Target: a bacterial SCP domain-containing protein.

Target sequence: MQSEWANRKLAPVFDEAIRQTINSLTVQPGSDEKINLTFKINNATAKPNYETEMLQMINTERQKRGLKPLVADPEMLQVARNHSQDMFAKGYFAHDDLEGKDPFDRMRAANIHFETAGENLALAQTVEIAHVNLMNSPGHRANILNPSFGRVGIGILDGGFYGLMISQEFRN

Starting nanobody, numbered sequentially rather than by an antibody scheme: QVQLQESGGGLVQAGGSLRLSCAASGNISNIFFMGWYRQAPGKEREFVAAISRSGRTSYADSVKGRFTISRDNAKNTVYLQMNSLKPEDTAVYYCASIDQDYWGQGTQVTVSS

All structures and effects on binding described here were computed, and none has been tested by experiment.

## Trial 1: F32H + S54D

Note on F32H + S54D: predicted binding went up sharply over the starting design. The starting nanobody could not be placed reliably on the target, so there were no old contacts to compare. In the variant, H32 in CDR1 rested against target P138 and A142 on a helix, while D54 in CDR2 made no lasting contact.

Histidine keeps a flat ring but is smaller and more polar than phenylalanine, which may have suited a place beside these small side chains. The edits came together, so neither could take the credit alone. Both were carried forward in the current lead.

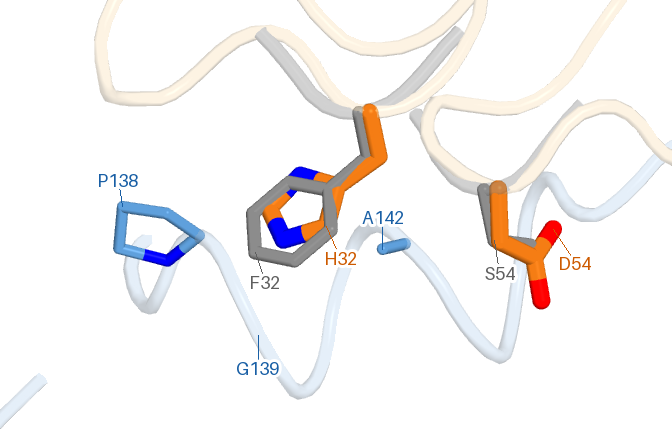
F32H + S54D near target P138, G139 and A142, with old side chains in gray, new ones in orange and target residues in blue. Here and below, any dashes link polar atoms that lie close in one sampled model; a bond that most other predictions lack is treated as absent in the text.

## Trial 2: F33Y + T57A + S58T

The binder bearing F33Y + T57A + S58T was predicted to engage the target more tightly than the current lead did. In CDR1, F33 had lain against target A142, N146 and P147. Y33 kept that packing and added hydrogen bonds to N146 and the backbone of A142. In CDR2, A57 gave up a faint touch on target S148, and T58, like the serine before it, packed against P147 and hydrogen-bonded to S148.

The added hydrogen bonds offered one explanation, but the CDR2 edits could also have contributed. All three edits were kept.

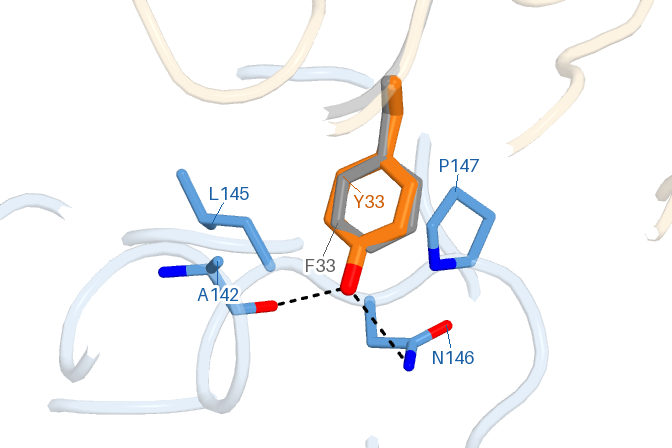
F33Y beside target A142, L145, N146 and P147.

## Trial 3: R56G + D99F

The modelled complex with the R56G + D99F variant was far weaker than with the current lead. R56 in CDR2 had formed a salt bridge with target E115 and leaned on T116. D99 in CDR3 had made a backbone hydrogen bond to target R141 and packed against L145.

The variant had no dependable placement, so its contacts were unknown. Glycine may have loosened CDR2, or phenylalanine may have crowded the target helix. Neither edit was kept.

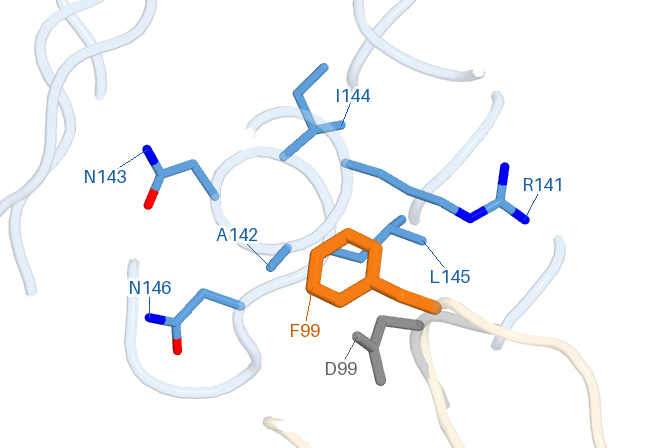
D99F laid onto the earlier design's pose, with target residues R141 through N146.

## Trial 4: Y33M + D101E

The predicted effect of Y33M + D101E on target engagement was a large reduction from the current lead. Binder Y33 had covered target A142, N146 and P147, and D101 in CDR3 had formed salt bridges with target R65 and R141.

No clear binding mode emerged. A flexible methionine may have been a poor substitute for a flat ring, and glutamate, though still acidic, may have held its charge too far out for the arginines. The pair was dropped.

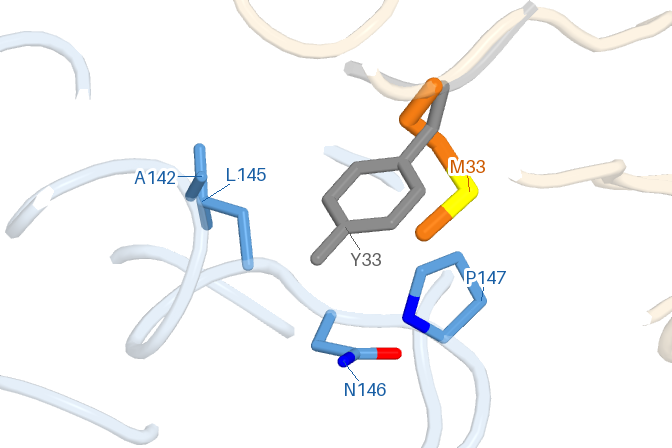
Y33M overlaid on the earlier pose, near target A142, L145, N146 and P147.

## Trial 5: Y33V + T58I + D101N

Predicted binding with Y33V + T58I + D101N worsened greatly against the current lead. Valine removed the binder's ring from target A142, N146 and P147. Isoleucine lacked the hydroxyl with which T58 could bond to target S148, and asparagine neutralized the charge facing target R65 and R141. The variant could not be positioned with confidence, and any of these losses might have been responsible. The current lead stood.

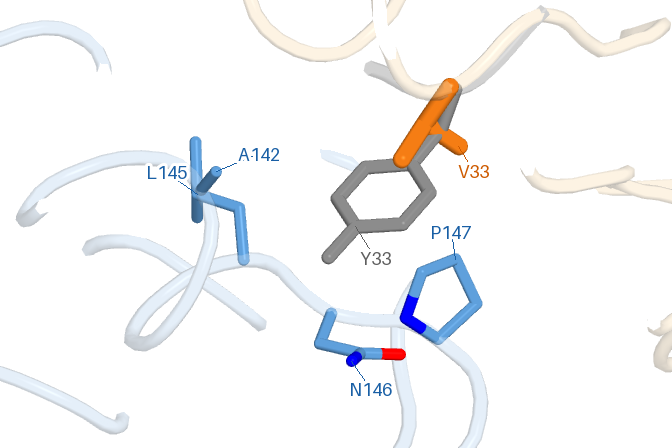
Y33V placed on the earlier pose, beside target A142, L145, N146 and P147.

## Trial 6: R56H + Q100P + D101Q

What R56H + Q100P + D101Q did, basically, was cut predicted binding far below that of the current lead. Binder H56 still touched target T116 and gained a hydrogen bond to S148, but lost the E115 salt bridge. In CDR3, P100 lost glutamine's grazing contact with target P138 and R141, and Q101 merely rested against R65, with both salt bridges gone.

Elsewhere, framework Y37 gained contact with target G66, and binder T58 gained packing on target S148 and a hydrogen bond to its backbone. Binder N30 left target P138, and binder D99 lost its backbone bond to R141. The new contacts apparently could not offset the lost charge pairs, though proline may also have distorted CDR3. The edits were discarded.

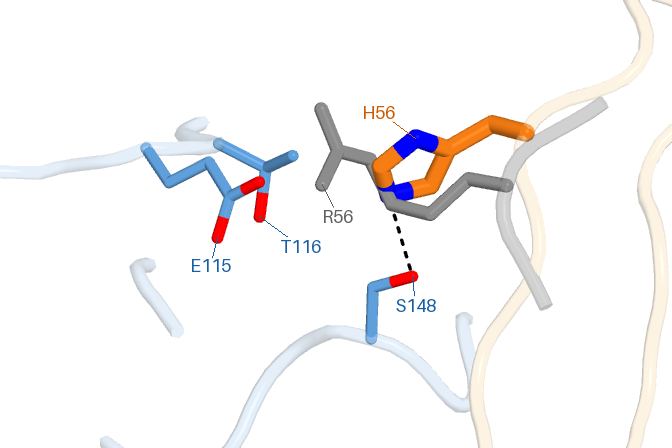
R56H with target E115, T116 and S148.

## Trial 7: N30S + R56Y

Note on N30S + R56Y: predicted binding stayed about level with the current lead. In CDR1, S30 lost the contact that asparagine had made with target P138. Binder Y56 replaced the salt bridge to target E115 with a hydrogen bond and packed against T116 and S148, while binder T58 lost its hydrogen bond to S148.

This suggested that position 56 did not require a positive charge, although gains and losses may have cancelled. With no clear advantage, neither edit was carried forward.

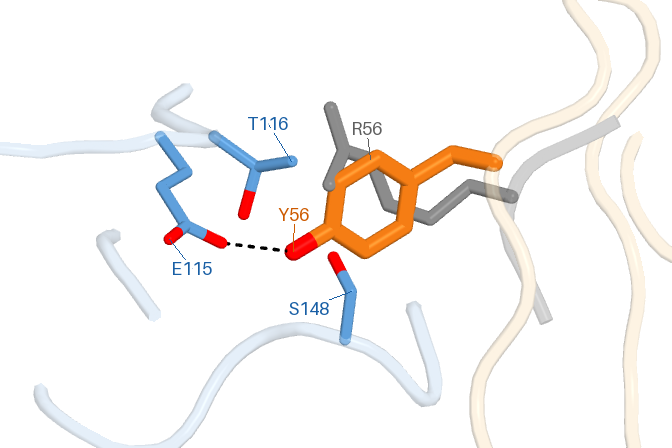
R56Y with target E115, T116 and S148.

## Trial 8: N30S + Y33D

The binder bearing N30S + Y33D was expected to engage the target far less tightly than the current lead did. Binder N30 had touched target P138, and Y33 had spanned target A142, N146 and P147. The variant found no reliable seat.

Since N30S had been tolerated alongside R56Y, suspicion fell on Y33D, which put a short, charged side chain where a ring had covered a largely nonpolar patch. Both edits were dropped.

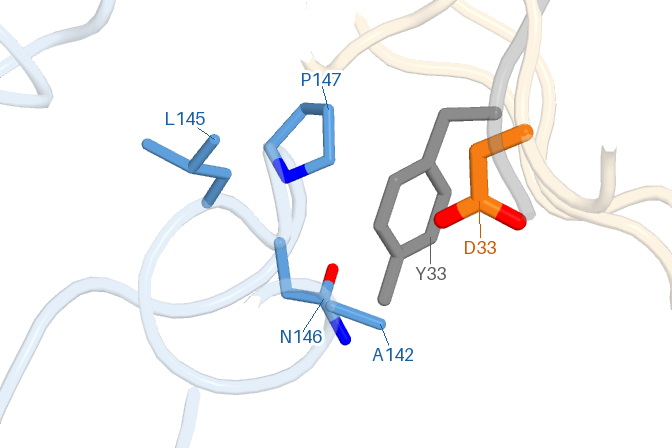
Y33D laid onto the earlier pose, near target A142, L145, N146 and P147.

## Trial 9: N30D + Y33V

The complex between the target and the N30D + Y33V variant was predicted to be much weaker than the current lead's. Aspartate brought a charge to the binder position beside target P138, and valine was probably too short to cover target A142, N146 and P147. The binding mode was uncertain. Both variants containing Y33V had now fared badly, which implicated the missing ring without isolating it. Neither edit was retained.

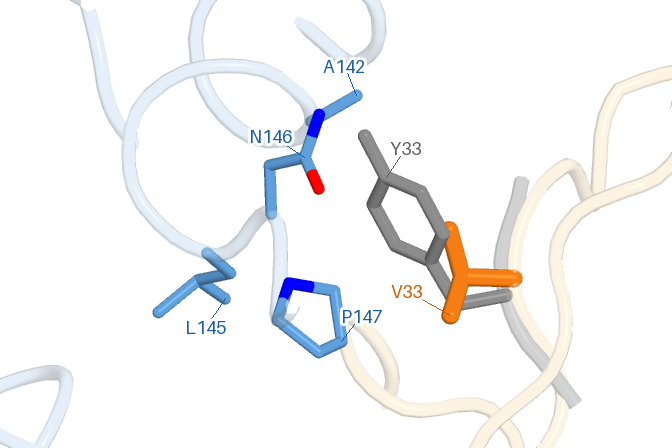
Y33V overlaid on the earlier pose, with target A142, L145, N146 and P147.

## Trial 10: Y33P + I98P

The computed effect of Y33P + I98P on target engagement was a steep fall from the current lead. The edits removed the binder's ring from target A142, N146 and P147, along with the CDR3 isoleucine that had packed against target L67. No trustworthy arrangement remained. Proline restricts the backbone and lacks an amide hydrogen, so altered loop shapes may have compounded the lost packing. The pair was set aside.

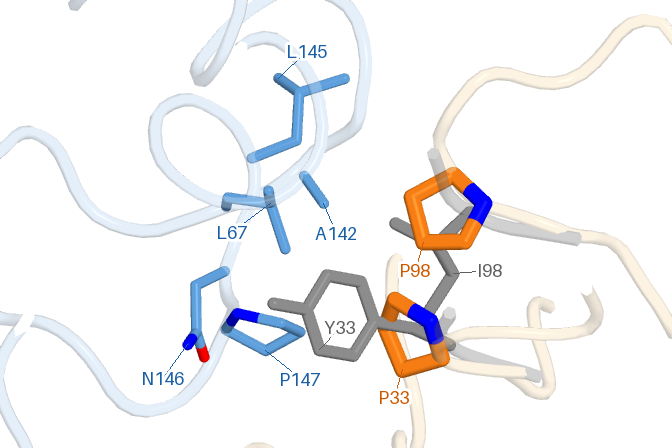
Y33P + I98P placed on the earlier pose, with target L67, A142, N146 and P147.

## Trial 11: Q100L + D101R

Modelled binding with Q100L + D101R worsened severely relative to the current lead. Binder Q100 had only brushed target P138 and R141, whereas D101 had paired with target R65 and R141. The variant could not be placed reliably. Repulsion between the new arginine and those of the target was the likeliest explanation, though the leucine's share was unknown. The current lead was unchanged.

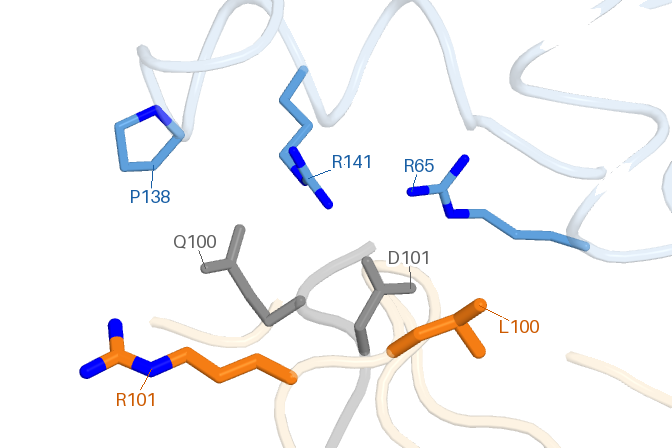
Q100L + D101R laid onto the earlier pose, near target R65, P138 and R141.

## Trial 12: Y33F + D99Y + D101E

What Y33F + D99Y + D101E did was leave predicted binding far weaker than the current lead's. Phenylalanine removed the hydroxyl available to target A142 and N146, tyrosine added bulk beside target R141 and L145, and glutamate lengthened the acid facing target R65 and R141. Without a dependable model of the complex, contacts could not settle the cause, although D101E had now featured in two large losses. The variant was discarded.

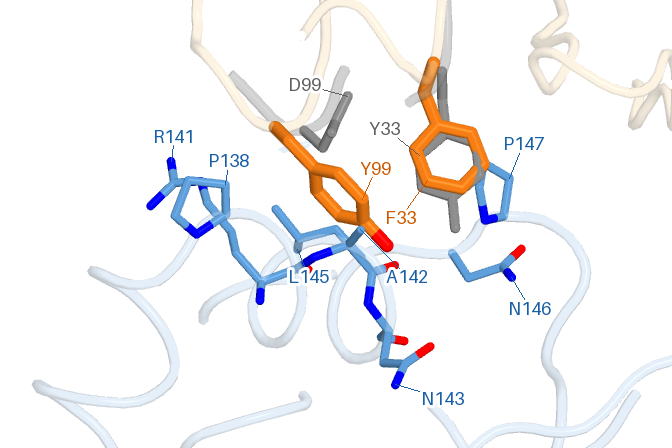
D99Y + Y33F overlaid on the earlier pose, with target R141, A142, L145, N146 and P147.

## Trial 13: Y33W + Q100Y

Note on Y33W + Q100Y: predicted binding went down heavily from the current lead. Tryptophan kept an aromatic side chain at the position facing target A142, N146 and P147, but may have been too large. Tyrosine could equally have crowded target P138 and R141, which binder Q100 had only skimmed. The variant's placement was too uncertain to tell, and neither edit was kept.

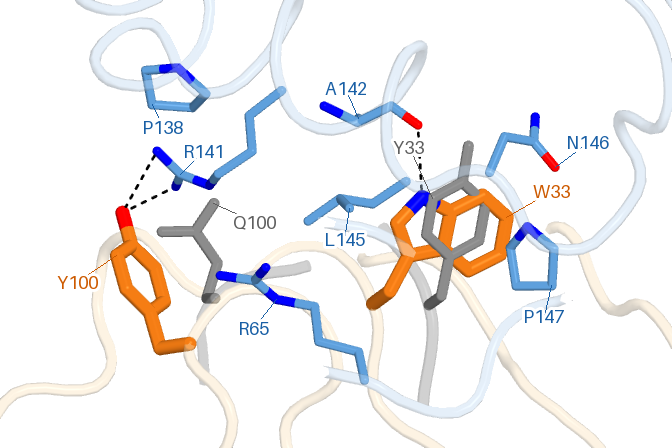
Y33W + Q100Y with target P138, R141, A142, N146 and P147.

## Trial 14: R56S + T58N + Q100L

The binder bearing R56S + T58N + Q100L was predicted to engage the target much less tightly than the current lead did. Binder S56 no longer reached target E115 or T116. Binder N58 preserved the contacts with target P147 and S148, and L100 only grazed target R141.

Binder Y33 gained packing against target L145, but binder N30, framework F47 and D99 lost theirs against target P138, L67 and L145, respectively. The short serine may have cost CDR2 a foothold, though the losses were too scattered to assign to one edit. All three were dropped.

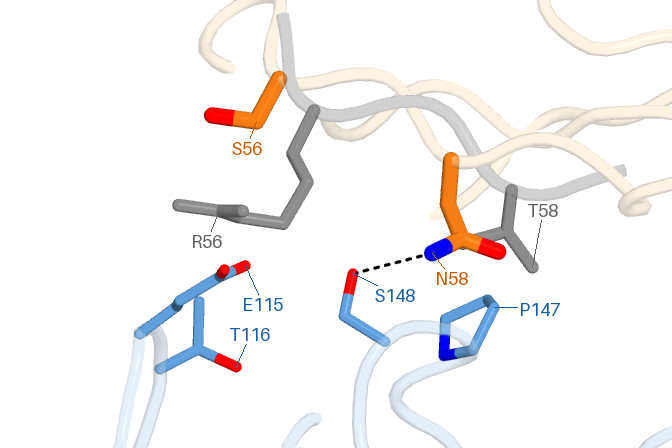
T58N + R56S with target E115, T116, P147 and S148.

## Trial 15: N30L + T58S

The modelled complex with the N30L + T58S variant held together less tightly than the current lead's. Binder L30 still lay against target P138, and S58 kept both the packing on target P147 and the hydrogen bond to S148, so the local contacts did not explain the decline. Farther away, binder R56 lost its salt bridge to target E115 and binder D99 its contact with target L145, perhaps through a small shift in seating. The edits were not kept.

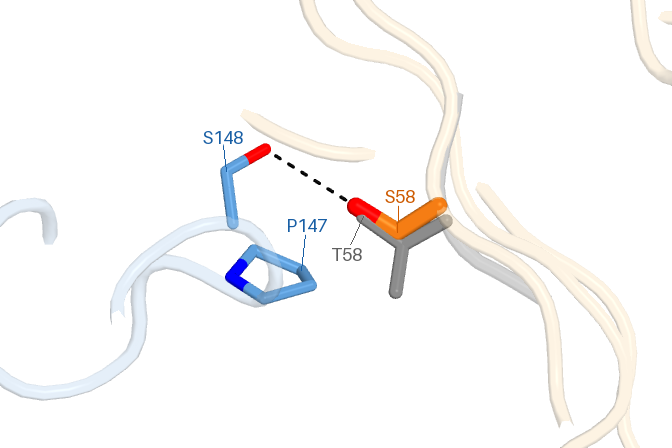
T58S beside target P147 and S148.

## Trial 16: Y33F + R56I

The predicted effect of Y33F + R56I on target engagement was an improvement over the current lead. Binder F33 gave up tyrosine's hydrogen bonds but still covered target A142, N146 and P147. Binder I56 gave up the salt bridge to target E115 but stayed against T116. Relative to the current lead, binder H32 gained packing on target P138, and binder T58 lost a hydrogen bond to target S148, although the new model showed one to that residue's backbone.

Polar contacts must repay the cost of shedding water, so nonpolar packing may have served as well or better here. Neither edit was isolated, and both were kept.

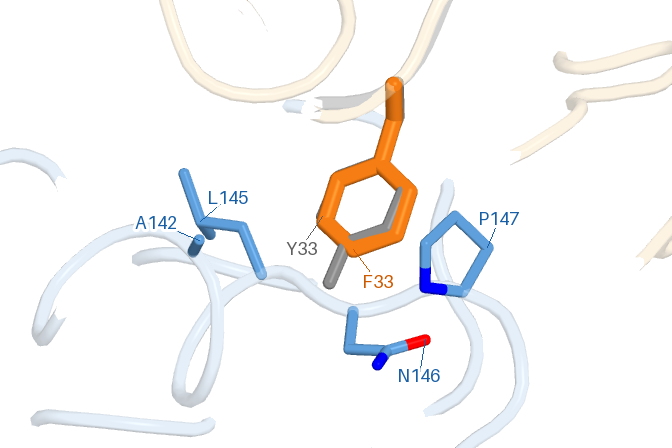
Y33F beside target A142, L145, N146 and P147.

## The best design and what the predictions favored

The best design came from trial 16 and was predicted to bind far better than the start. It carried F32H + S54D + R56I + T57A + S58T, with position 33 back at phenylalanine.

Final sequence: QVQLQESGGGLVQAGGSLRLSCAASGNISNIHFMGWYRQAPGKEREFVAAISRDGIATYADSVKGRFTISRDNAKNTVYLQMNSLKPEDTAVYYCASIDQDYWGQGTQVTVSS

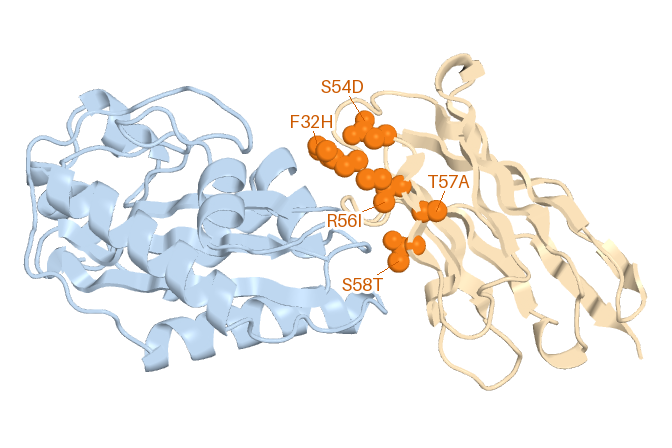
The whole final complex, with the target in pale blue, the binder in pale orange and side chains that differ from the start as orange spheres.

The predictions favored phenylalanine or tyrosine at binder position 33, over target A142, N146 and P147, and aspartate at 101, paired with target R65 and R141. Around these, binder N30 and H32 met target P138, I98 and F47 gave nonpolar cover to target L67, and D99 lay against target L145 with a backbone bond to R141. Binder Y37 bonded to the backbone of target R65, while A50 and T58 packed against target P147. Position 56 did best with a side chain that reached target T116, with or without a charge.

The changes to avoid, on these predictions, were nonaromatic residues or tryptophan at binder 33, a longer, neutral or positive residue at 101, aromatics at 99, glycine or serine at 56, and prolines in the contact loops. Each appeared only alongside other edits, so these preferences remained inferences.